The target is the ABM domain-containing protein from *Methanospirillum*, and the binder is an 85-residue minibinder. No binding was measured for anything described here: the structures and the effects on binding are all computed predictions.

Target sequence: MSMLVVIAECRILPDHWQEFEEEMEIITELVKSESGCLRYDTTTSIEEPGLFYIIEEWESKEHFNAHLKTPHMVNHKNVAATWAAKPVRLSLYEVLTIQHIEI
Starting binder: QRPGRLIFVEMPNGSLKIIAKRASPENVRRAERIAREILERGGLSALTAEEAERIARKHLDMPIRVSARPSAAGVLVVKVELLGE

Backbone model:
């Protein structure tokens, strides 16, 4: 069974940057409580103000598909769409394993 | 200078999650007391916005700004800005 890594690329209109950041803090706690969520981190681009990357790890593609159907994710997506400068791009990586090493 | 924040999120299972940003350890402990009282009263779903604000003000001895309304995710949230830090 393959695990799934997801990178969501979100470009947010300037008037909504703070609002998006605050809402991401809340949705992150909801997502981390979902079955199969291994990682859900919101980051900001140093080079491009208003560009956010959400880094996700899921036990399977099926867990990610279920995540997309949760009421909180459906509600968030509908509201966040009004804040976005362009459609969110999701990059999905099906992986066999994840190895963590320390340097 | 951005003020500290305490955010109380009602999770689907009825528990309360506390998100603390730029908050002293003492104010995190006060947030835990706020959350405990909210839960003792039946959670955010059992409270009006005014009642939730009153509980937050009871436990914080400083100027604060409170908002109590659903988040974009559709869950109940109380947000507290700490204006005295």
């Amino acid at each position: 069974m393959s695990m799934l890594v997801v990178i969501a690329e979100c470009r947010i209109l300037p008037d909504h940057w703070q609002e998006f950041e605050e809402e991401m803090e809340i949705i992150t706690e909801l997502v981390k409580s979902e079955s199969g969520c291994l990682r859900y981190d919101t980051t900001t681009s140093i080079e491009e103000p208003g560009l956010f990357y959400i880094i996700e790890e899921w036990e399977s593609k099926e867990h990610f598909n279920a995540h997309l159907k949760t009421p909180h994710m459906v509600n968030h997506k509908n509201v966040a769409a009004t804040w976005a400068a362009k459609p969110v791009r999701l990059s999905l990586y099906e992986v066999l394993t994840i190895q963590h090493i320390e340097i | 200078q951005r003020p500290g924040r305490l955010i109380f999120v009602e999770m689907p299972n009825g528990s309360l999650k506390i998100i603390a940003k730029r908050a002293s350890p003492e104010n995190v402990r006060r947030a835990e007391r706020i959350a405990r009282e909210i839960l003792e009263r039946g959670g955010l779903s059992a409270l009006t916005a005014e009642e939730a604000e009153r509980i937050a003000r009871k436990h914080l001895d400083m100027p604060i700004r409170v908002s109590a309304r659903p988040s974009a995710a559709g869950v109940l949230v109380v947000k507290v800005e700490l204006l005295g830090e």

### Variant 1: positions 2, 5, 7 and 12

Four replacements came together near the binder's N-terminus: R to M at position 2, R to I at position 5, I to K at position 7 and P to A at position 12. In the starting design, binder R5 on strand 1 formed a salt bridge with target E25. I7, on the same strand, lightly touched target E25 and I26. P12, in the loop that follows, packed against target L30, and R2 made only slight contact with Q18.

The variant is predicted to weaken binding by a large margin, so the starting design remained the incumbent. K7 took over the salt bridge to E25, but I5, M2 and A12 had no steady target contact. One likely reason is that moving the positive charge from position 5 to position 7 saved one ion pair at the cost of other contacts, though the four replacements cannot be separated.

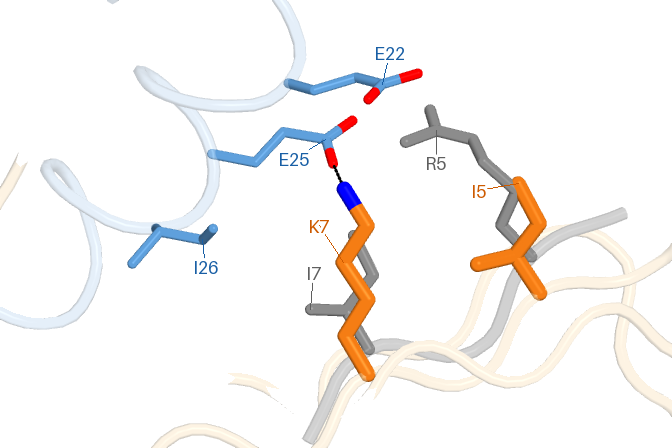
Close-up of R to I at position 5 and I to K at position 7, with old side chains gray, new ones orange and target residues E22, E25 and I26 blue. Here and below, any dashes link polar atoms that lie close in one sampled model; the text goes by what most predictions agree on, which may be fewer bonds.

### Variant 2: positions 13 and 21

Here N became D at position 13, in the loop between strands 1 and 2, and K became R at position 21 on strand 2. N13 had no steady contact with the target, while the side chain of K21 lay against target E25.

This pair is predicted to strengthen binding, and the variant became the incumbent. R21 now formed a salt bridge with E25, and the unchanged R5 gained one with target E22. D13 still touched nothing on the target. Arginine's positive charge suits this acidic surface, which probably helped, but the pair was never split.

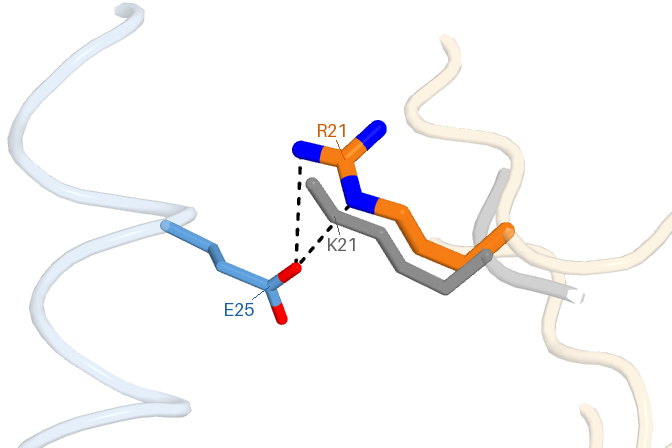
Close-up of K to R at position 21, beside target E25.

### Variant 3: positions 19 and 73

The next replacements were I to L at position 19, on strand 2, and A to V at position 73, in the loop between strands 3 and 4. I19 packed against target E25 and E29. A73 packed against target H72, and its backbone hydrogen-bonded to N75.

Binding is predicted to weaken, so the incumbent stayed. L19 kept its neighbours and added I26. V73 rested on P71 and H72, but the backbone hydrogen bond to N75 was gone. The bulkier valine may have disturbed a close-fitting loop, although the change at position 19 came with it.

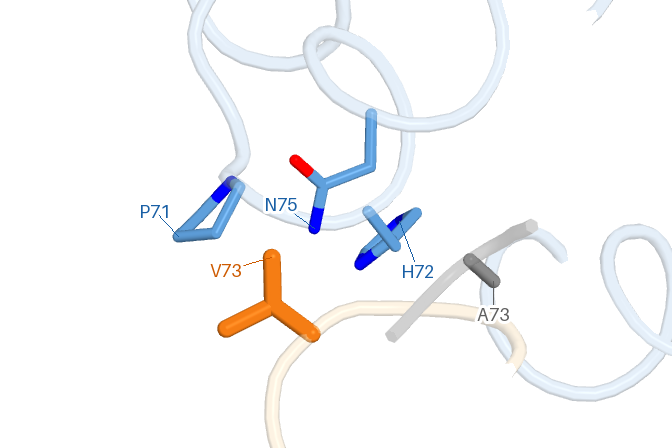
Close-up of A to V at position 73, with the old binder laid onto the new pose and target residues P71, H72 and N75 shown.

### Variant 4: positions 5, 17, 21 and 71

This variant combined R to V at position 5, K to E at position 17, R to Y at position 21 and S to A at position 71. Three of these positions held positive charges paired with target glutamates: R5 with E22, K17 with E29 and R21 with E25. S71, on strand 3, packed against target I26.

It is predicted to weaken binding greatly, and the incumbent was kept. The binder settled in a different pose, with V5 against S33, E17 against P71, and Y21 against S33 and E34. Removing three positive charges from an acidic surface, and adding a negative one, plausibly cost the original placement its hold.

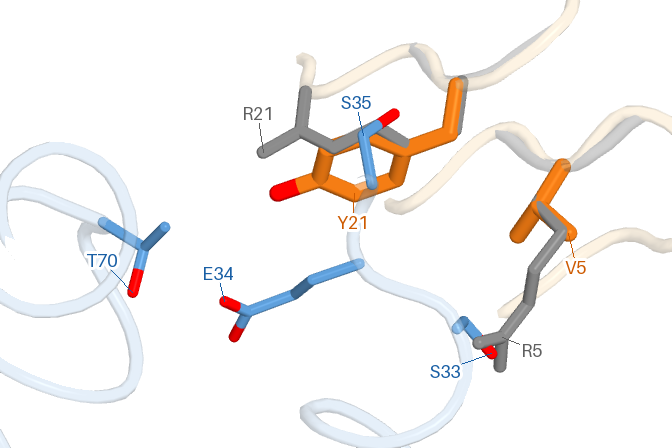
Close-up of R to V at position 5 and R to Y at position 21, with the old binder laid onto the new pose, near target S33 and E34.

### Variant 5: positions 7 and 17

Two strand residues changed: I to Y at position 7 and K to R at position 17. I7 packed against target I26, and K17 both packed against and formed a salt bridge with E29.

The pair is predicted to weaken binding, leaving the incumbent in place. R17 preserved the salt bridge and added a hydrogen bond to S33, yet Y7 made only light contact with E22, E25 and I26. R5 also lost its salt bridge to E22. Tyrosine is larger and more polar than isoleucine, and may fit less well beside I26; the contribution of R17 remains unclear.

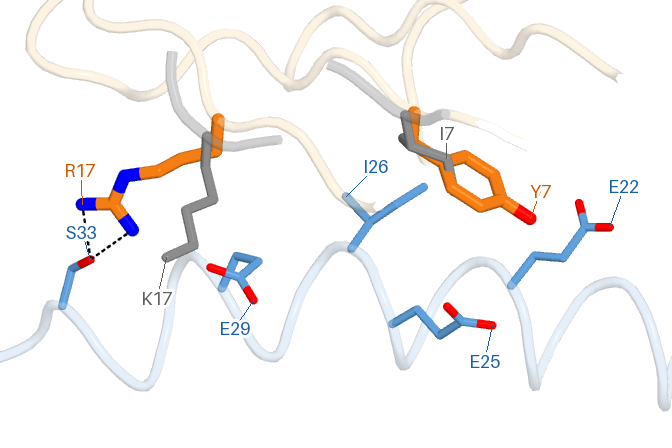
Close-up of I to Y at position 7 and K to R at position 17, near target E22, E25, I26, E29 and S33.

### Variant 6: positions 25, 52, 76 and 78

These four replacements lay away from the target: P to E at position 25 on helix 1, A to L at position 52 on helix 2, and L to P at position 76 and V to M at position 78 on strand 4. None of the old residues had a steady target contact.

The set is predicted to strengthen binding, and it became the incumbent. None of the new residues reached the target either. Elsewhere, I7 gained packing against E22 and M11 against E29, while K17 lost its contacts with E29. These mixed shifts do not explain the gain, and no single replacement can be credited.

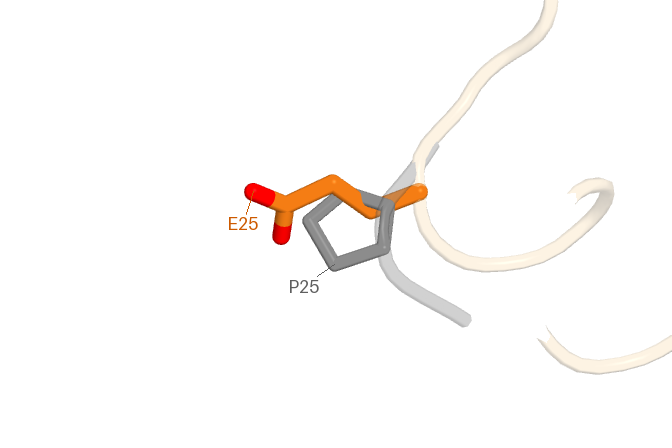
Close-up of P to E at position 25, where no target residue is close enough to be drawn.

### Variant 7: positions 2, 5, 19 and 72

The replacements were R to S at position 2, R to E at position 5, I to E at position 19 and A to E at position 72. R5 now bridged to both E22 and E25, and I19 packed against E25, I26 and E29. A72, in the loop between strands 3 and 4, packed against E23 and V79, and its backbone hydrogen-bonded to E23 and to the backbone of H76. R2 only grazed Q18.

A large loss of binding is predicted, so the incumbent did not change. The model gave no reliable placement for this variant, which leaves no new contacts to read. Three added glutamates facing a glutamate-rich surface would be expected to repel it.

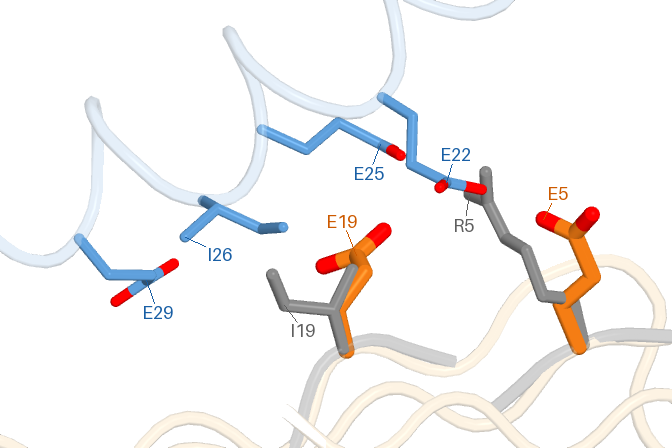
Close-up of R to E at position 5 and I to E at position 19, with the variant laid onto the earlier design's pose, near target E22, E25, I26 and E29.

### Variant 8: position 70

A single replacement, P to E at position 70 on strand 3, was made at a residue with no steady target contact.

It is predicted to strengthen binding, and became the incumbent. E70 did not touch the target, but its neighbour R69 gained salt bridges with target E22 and E23, and K17 again packed against E29. The benefit therefore appears to be indirect, perhaps through R69; how E70 brings this about is not evident from the contacts.

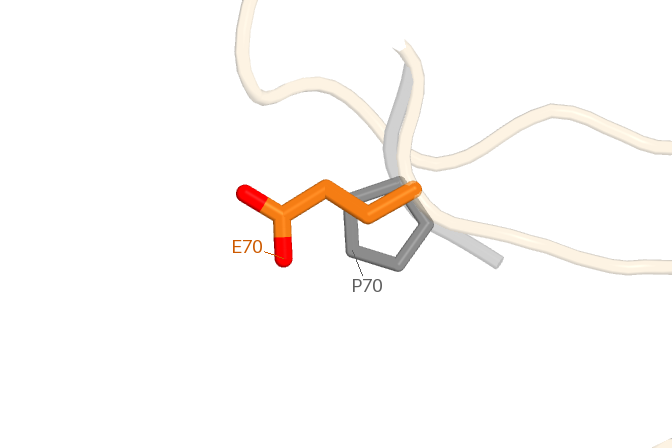
Close-up of P to E at position 70, where no target residue is close enough to be drawn.

### Variant 9: position 54

R became A at position 54 on helix 2, a position without steady target contact.

Predicted binding was essentially unchanged, and the incumbent was retained. A54 made no target contact either, which fits a position that plays little part in recognition.

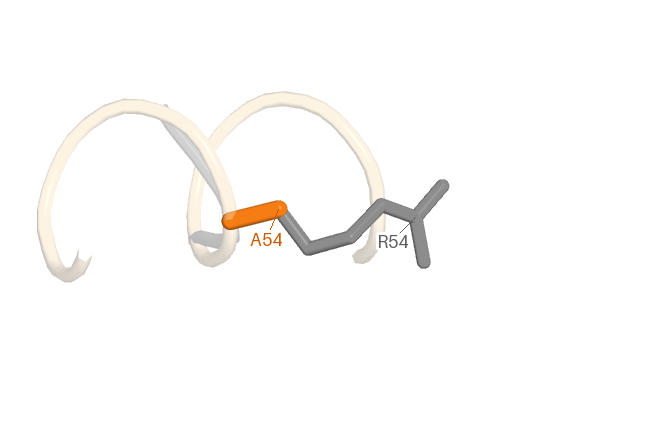
Close-up of R to A at position 54, where no target residue is close enough to be drawn.

### Variant 10: position 79

K became D at position 79 on strand 4. The lysine had packed against target E22 and formed a salt bridge with it.

This one replacement is predicted to weaken binding severely, so the incumbent stood. D79 made no steady contact. R5 lost its salt bridge to E25, and I7 and M11 lost some packing, although K17 regained a salt bridge with E29. Reversing the charge beside a glutamate is the likely cause: attraction becomes repulsion.

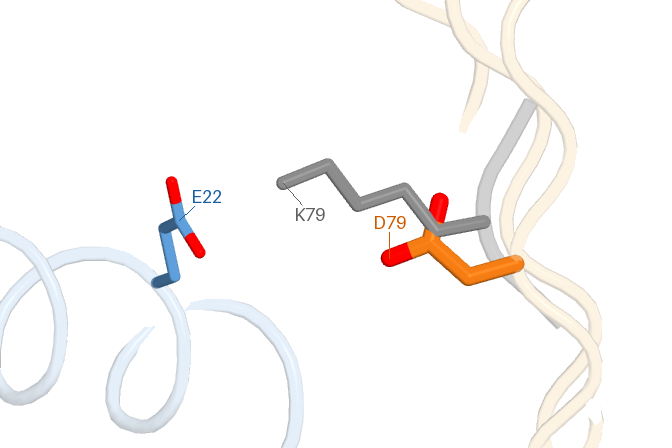
Close-up of K to D at position 79, beside target E22.

### Variant 11: positions 19, 71, 72 and 74

I to M at position 19 was combined with three replacements in and around the loop between strands 3 and 4: S to Y at position 71, A to H at position 72 and G to T at position 74. I19 packed against E25, I26 and E29, S71 against I26, and G74 lightly touched N75. A72 held E23 and H76 through its backbone and packed against E23 and V79.

The variant is predicted to weaken binding by a wide margin, and the incumbent was kept. It did not lack contacts: Y71 hydrogen-bonded to E23 and packed against I26 and I27, H72 hydrogen-bonded to E23, and M19 kept its old neighbours. However, the backbone pairing with H76 and both R69 salt bridges were lost. Larger side chains may have crowded the loop.

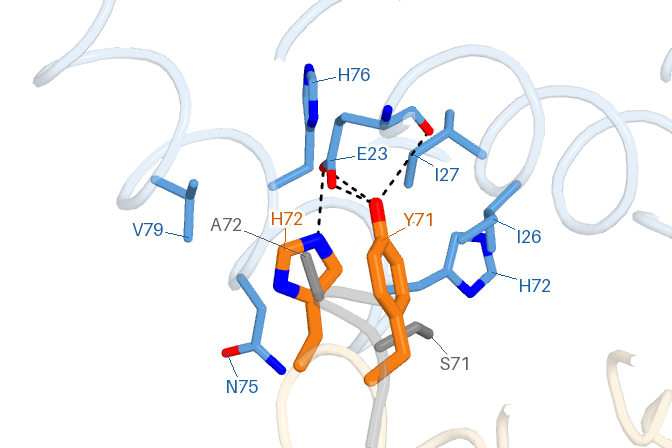
Close-up of S to Y at position 71 and A to H at position 72, with the old binder laid onto the new pose, near target E23, I26, N75 and H76.

### Variant 12: positions 11 and 17

M to E at position 11 was paired with K to D at position 17. M11 packed against target E29 and L30, and K17 against E29.

Binding is predicted to weaken, and the incumbent remained. E11 still packed against L30 and hydrogen-bonded to S33, but D17 sat close to E29 with the same charge. R5 also lost its salt bridge to E22. Repulsion between D17 and E29 is a reasonable explanation, with E11 a possible contributor.

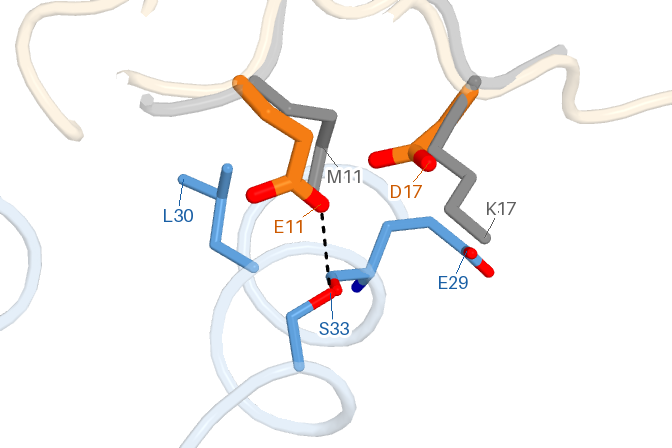
Close-up of M to E at position 11 and K to D at position 17, near target E29, L30 and S33.

### Variant 13: positions 69, 72, 73 and 77

The replacements were R to M at position 69, A to Y at position 72, A to H at position 73 and V to W at position 77. R69 bridged to E22 and E23. A72 made its backbone hydrogen bonds to E23 and H76, and A73 made one to N75 while packing against I27 and H72. V77, on strand 4, packed against I26.

A large weakening is predicted, so the incumbent held. Y72 packed against V79 and W83, H73 hydrogen-bonded to E23, and W77 stayed on I26. M69 touched nothing steadily, and the loop's backbone hydrogen bonds were lost. New aromatic contacts apparently did not make up for lost charge pairs and backbone bonds.

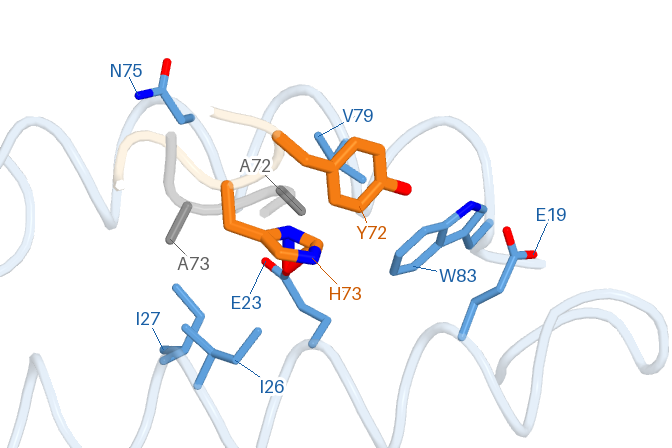
Close-up of A to Y at position 72 and A to H at position 73, near target E23, I27, V79 and W83.

### Variant 14: positions 7, 72, 74 and 75

This variant carried I to Y at position 7, A to R at position 72, G to Y at position 74 and V to D at position 75. I7 packed against E22 and I26, and V75 against L30. A72 had its usual backbone bonds and packing, and G74 lightly touched N75.

It is predicted to weaken binding greatly, leaving the incumbent as it was. Y7 hydrogen-bonded to E25, and Y74 hydrogen-bonded to E23 and packed against I26, I27 and L30. R72 made only slight contact with V79 and W83, and D75 made none that was steady. Putting a charged aspartate where valine had met L30 probably hurt, as may the loss of A72's backbone bonds.

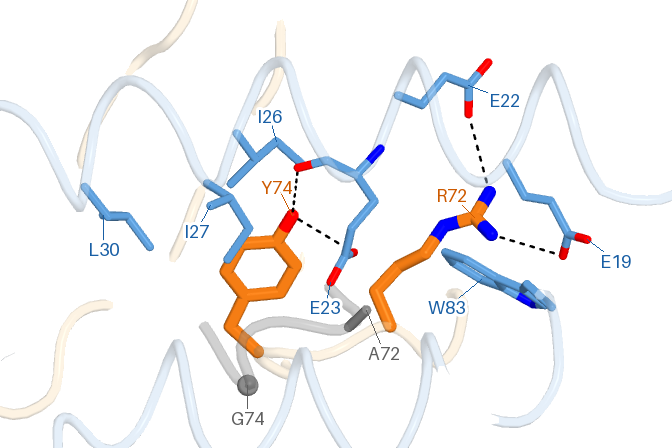
Close-up of A to R at position 72 and G to Y at position 74, near target E23, I26, I27 and L30.

### Variant 15: positions 5, 9, 12 and 71

R to N at position 5, V to S at position 9, P to G at position 12 and S to R at position 71 were made together. R5 bridged to E22 and E25, V9 and S71 packed against I26, and P12 packed against L30.

Predicted binding dropped sharply, and the incumbent stayed. No trustworthy placement emerged, so new contacts cannot be described. The loss of R5's charge and of nonpolar surface at positions 9 and 12 offers a plausible reason.

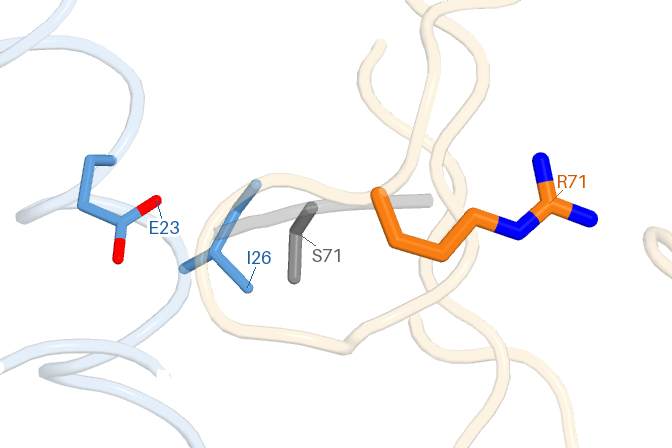
Close-up of S to R at position 71, near target E23 and I26.

### Variant 16: position 11

M became I at position 11 on strand 1, where the methionine packed against target E29 and L30.

The replacement is predicted to weaken binding, and the incumbent was unchanged. I11 packed against the same two residues, so the contacts do not explain the loss. A difference in side-chain shape is possible, but unproven.

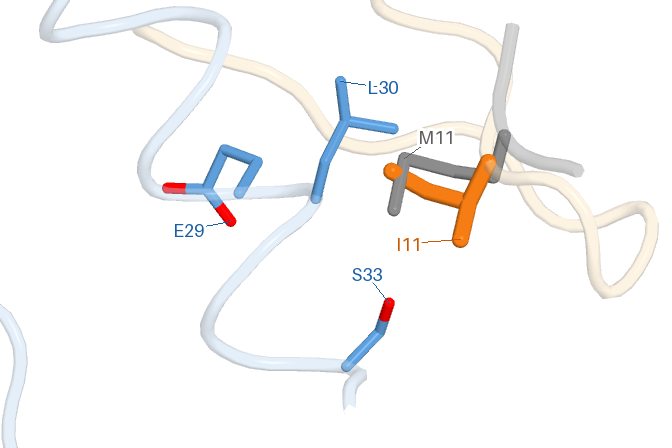
Close-up of M to I at position 11, near target E29, L30 and S33.

### The final design and what this target wants

The best design overall was the incumbent set by the P to E replacement at position 70. It also carries the changes at positions 13, 21, 25, 52, 76 and 78, and is predicted to bind far more strongly than the starting design.

Final binder: QRPGRLIFVEMPDGSLKIIARRASEENVRRAERIAREILERGGLSALTAEELERIARKHLDMPIRVSARESAAGVPVMKVELLGE

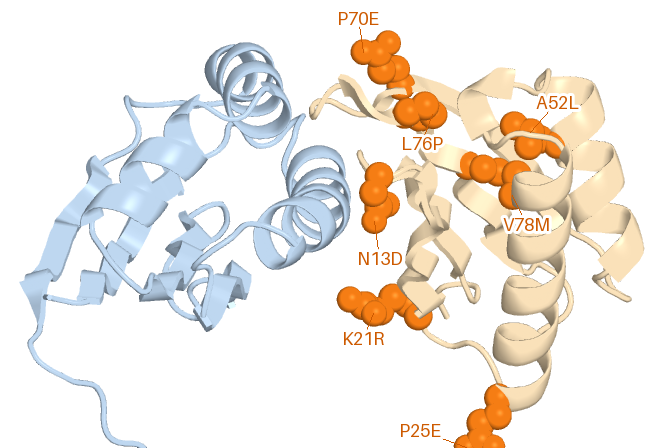
The whole final complex, with the target pale blue, the binder pale orange and the side chains that differ from the start shown as orange spheres.

The target presents a row of glutamates, E22, E23, E25 and E29, interspersed with the nonpolar residues I26, I27 and L30. The predictions favor a binder that answers both.

Positive side chains are favored opposite the glutamates, at positions 5, 17, 21, 69 and 79. The evidence is clearest at 79, where aspartate alone caused a large predicted loss. At the other four, every variant that removed the charge is predicted to be weaker, but always with other changes present. Arginine at 21 arrived in a favorable pair. At 17, arginine kept the charge in a variant that still fared worse, so lysine is the safer choice.

Nonpolar side chains are favored at positions 7, 9, 11, 12, 19, 75 and 77, against I26, L30 and the nonpolar parts of the glutamates. Methionine at 11 is supported by a single replacement; the others were tested only in combinations. Size matters as well as polarity, since leucine or methionine at 19 and tryptophan at 77 appeared only in weaker variants.

The loop favors small residues: serine at 71 and alanine at 72 and 73, where backbone hydrogen bonds reach E23, N75 and H76. Every larger residue tried there belonged to a variant predicted to be weaker, even when it gained contacts of its own.

What to avoid, above all, is negative charge facing the glutamates. Away from the interface the rule relaxes: glutamate at 70 helped on its own without touching the target, and alanine at 54 made no difference. Positions that never meet the target can still change predicted binding, and the contacts do not always show why.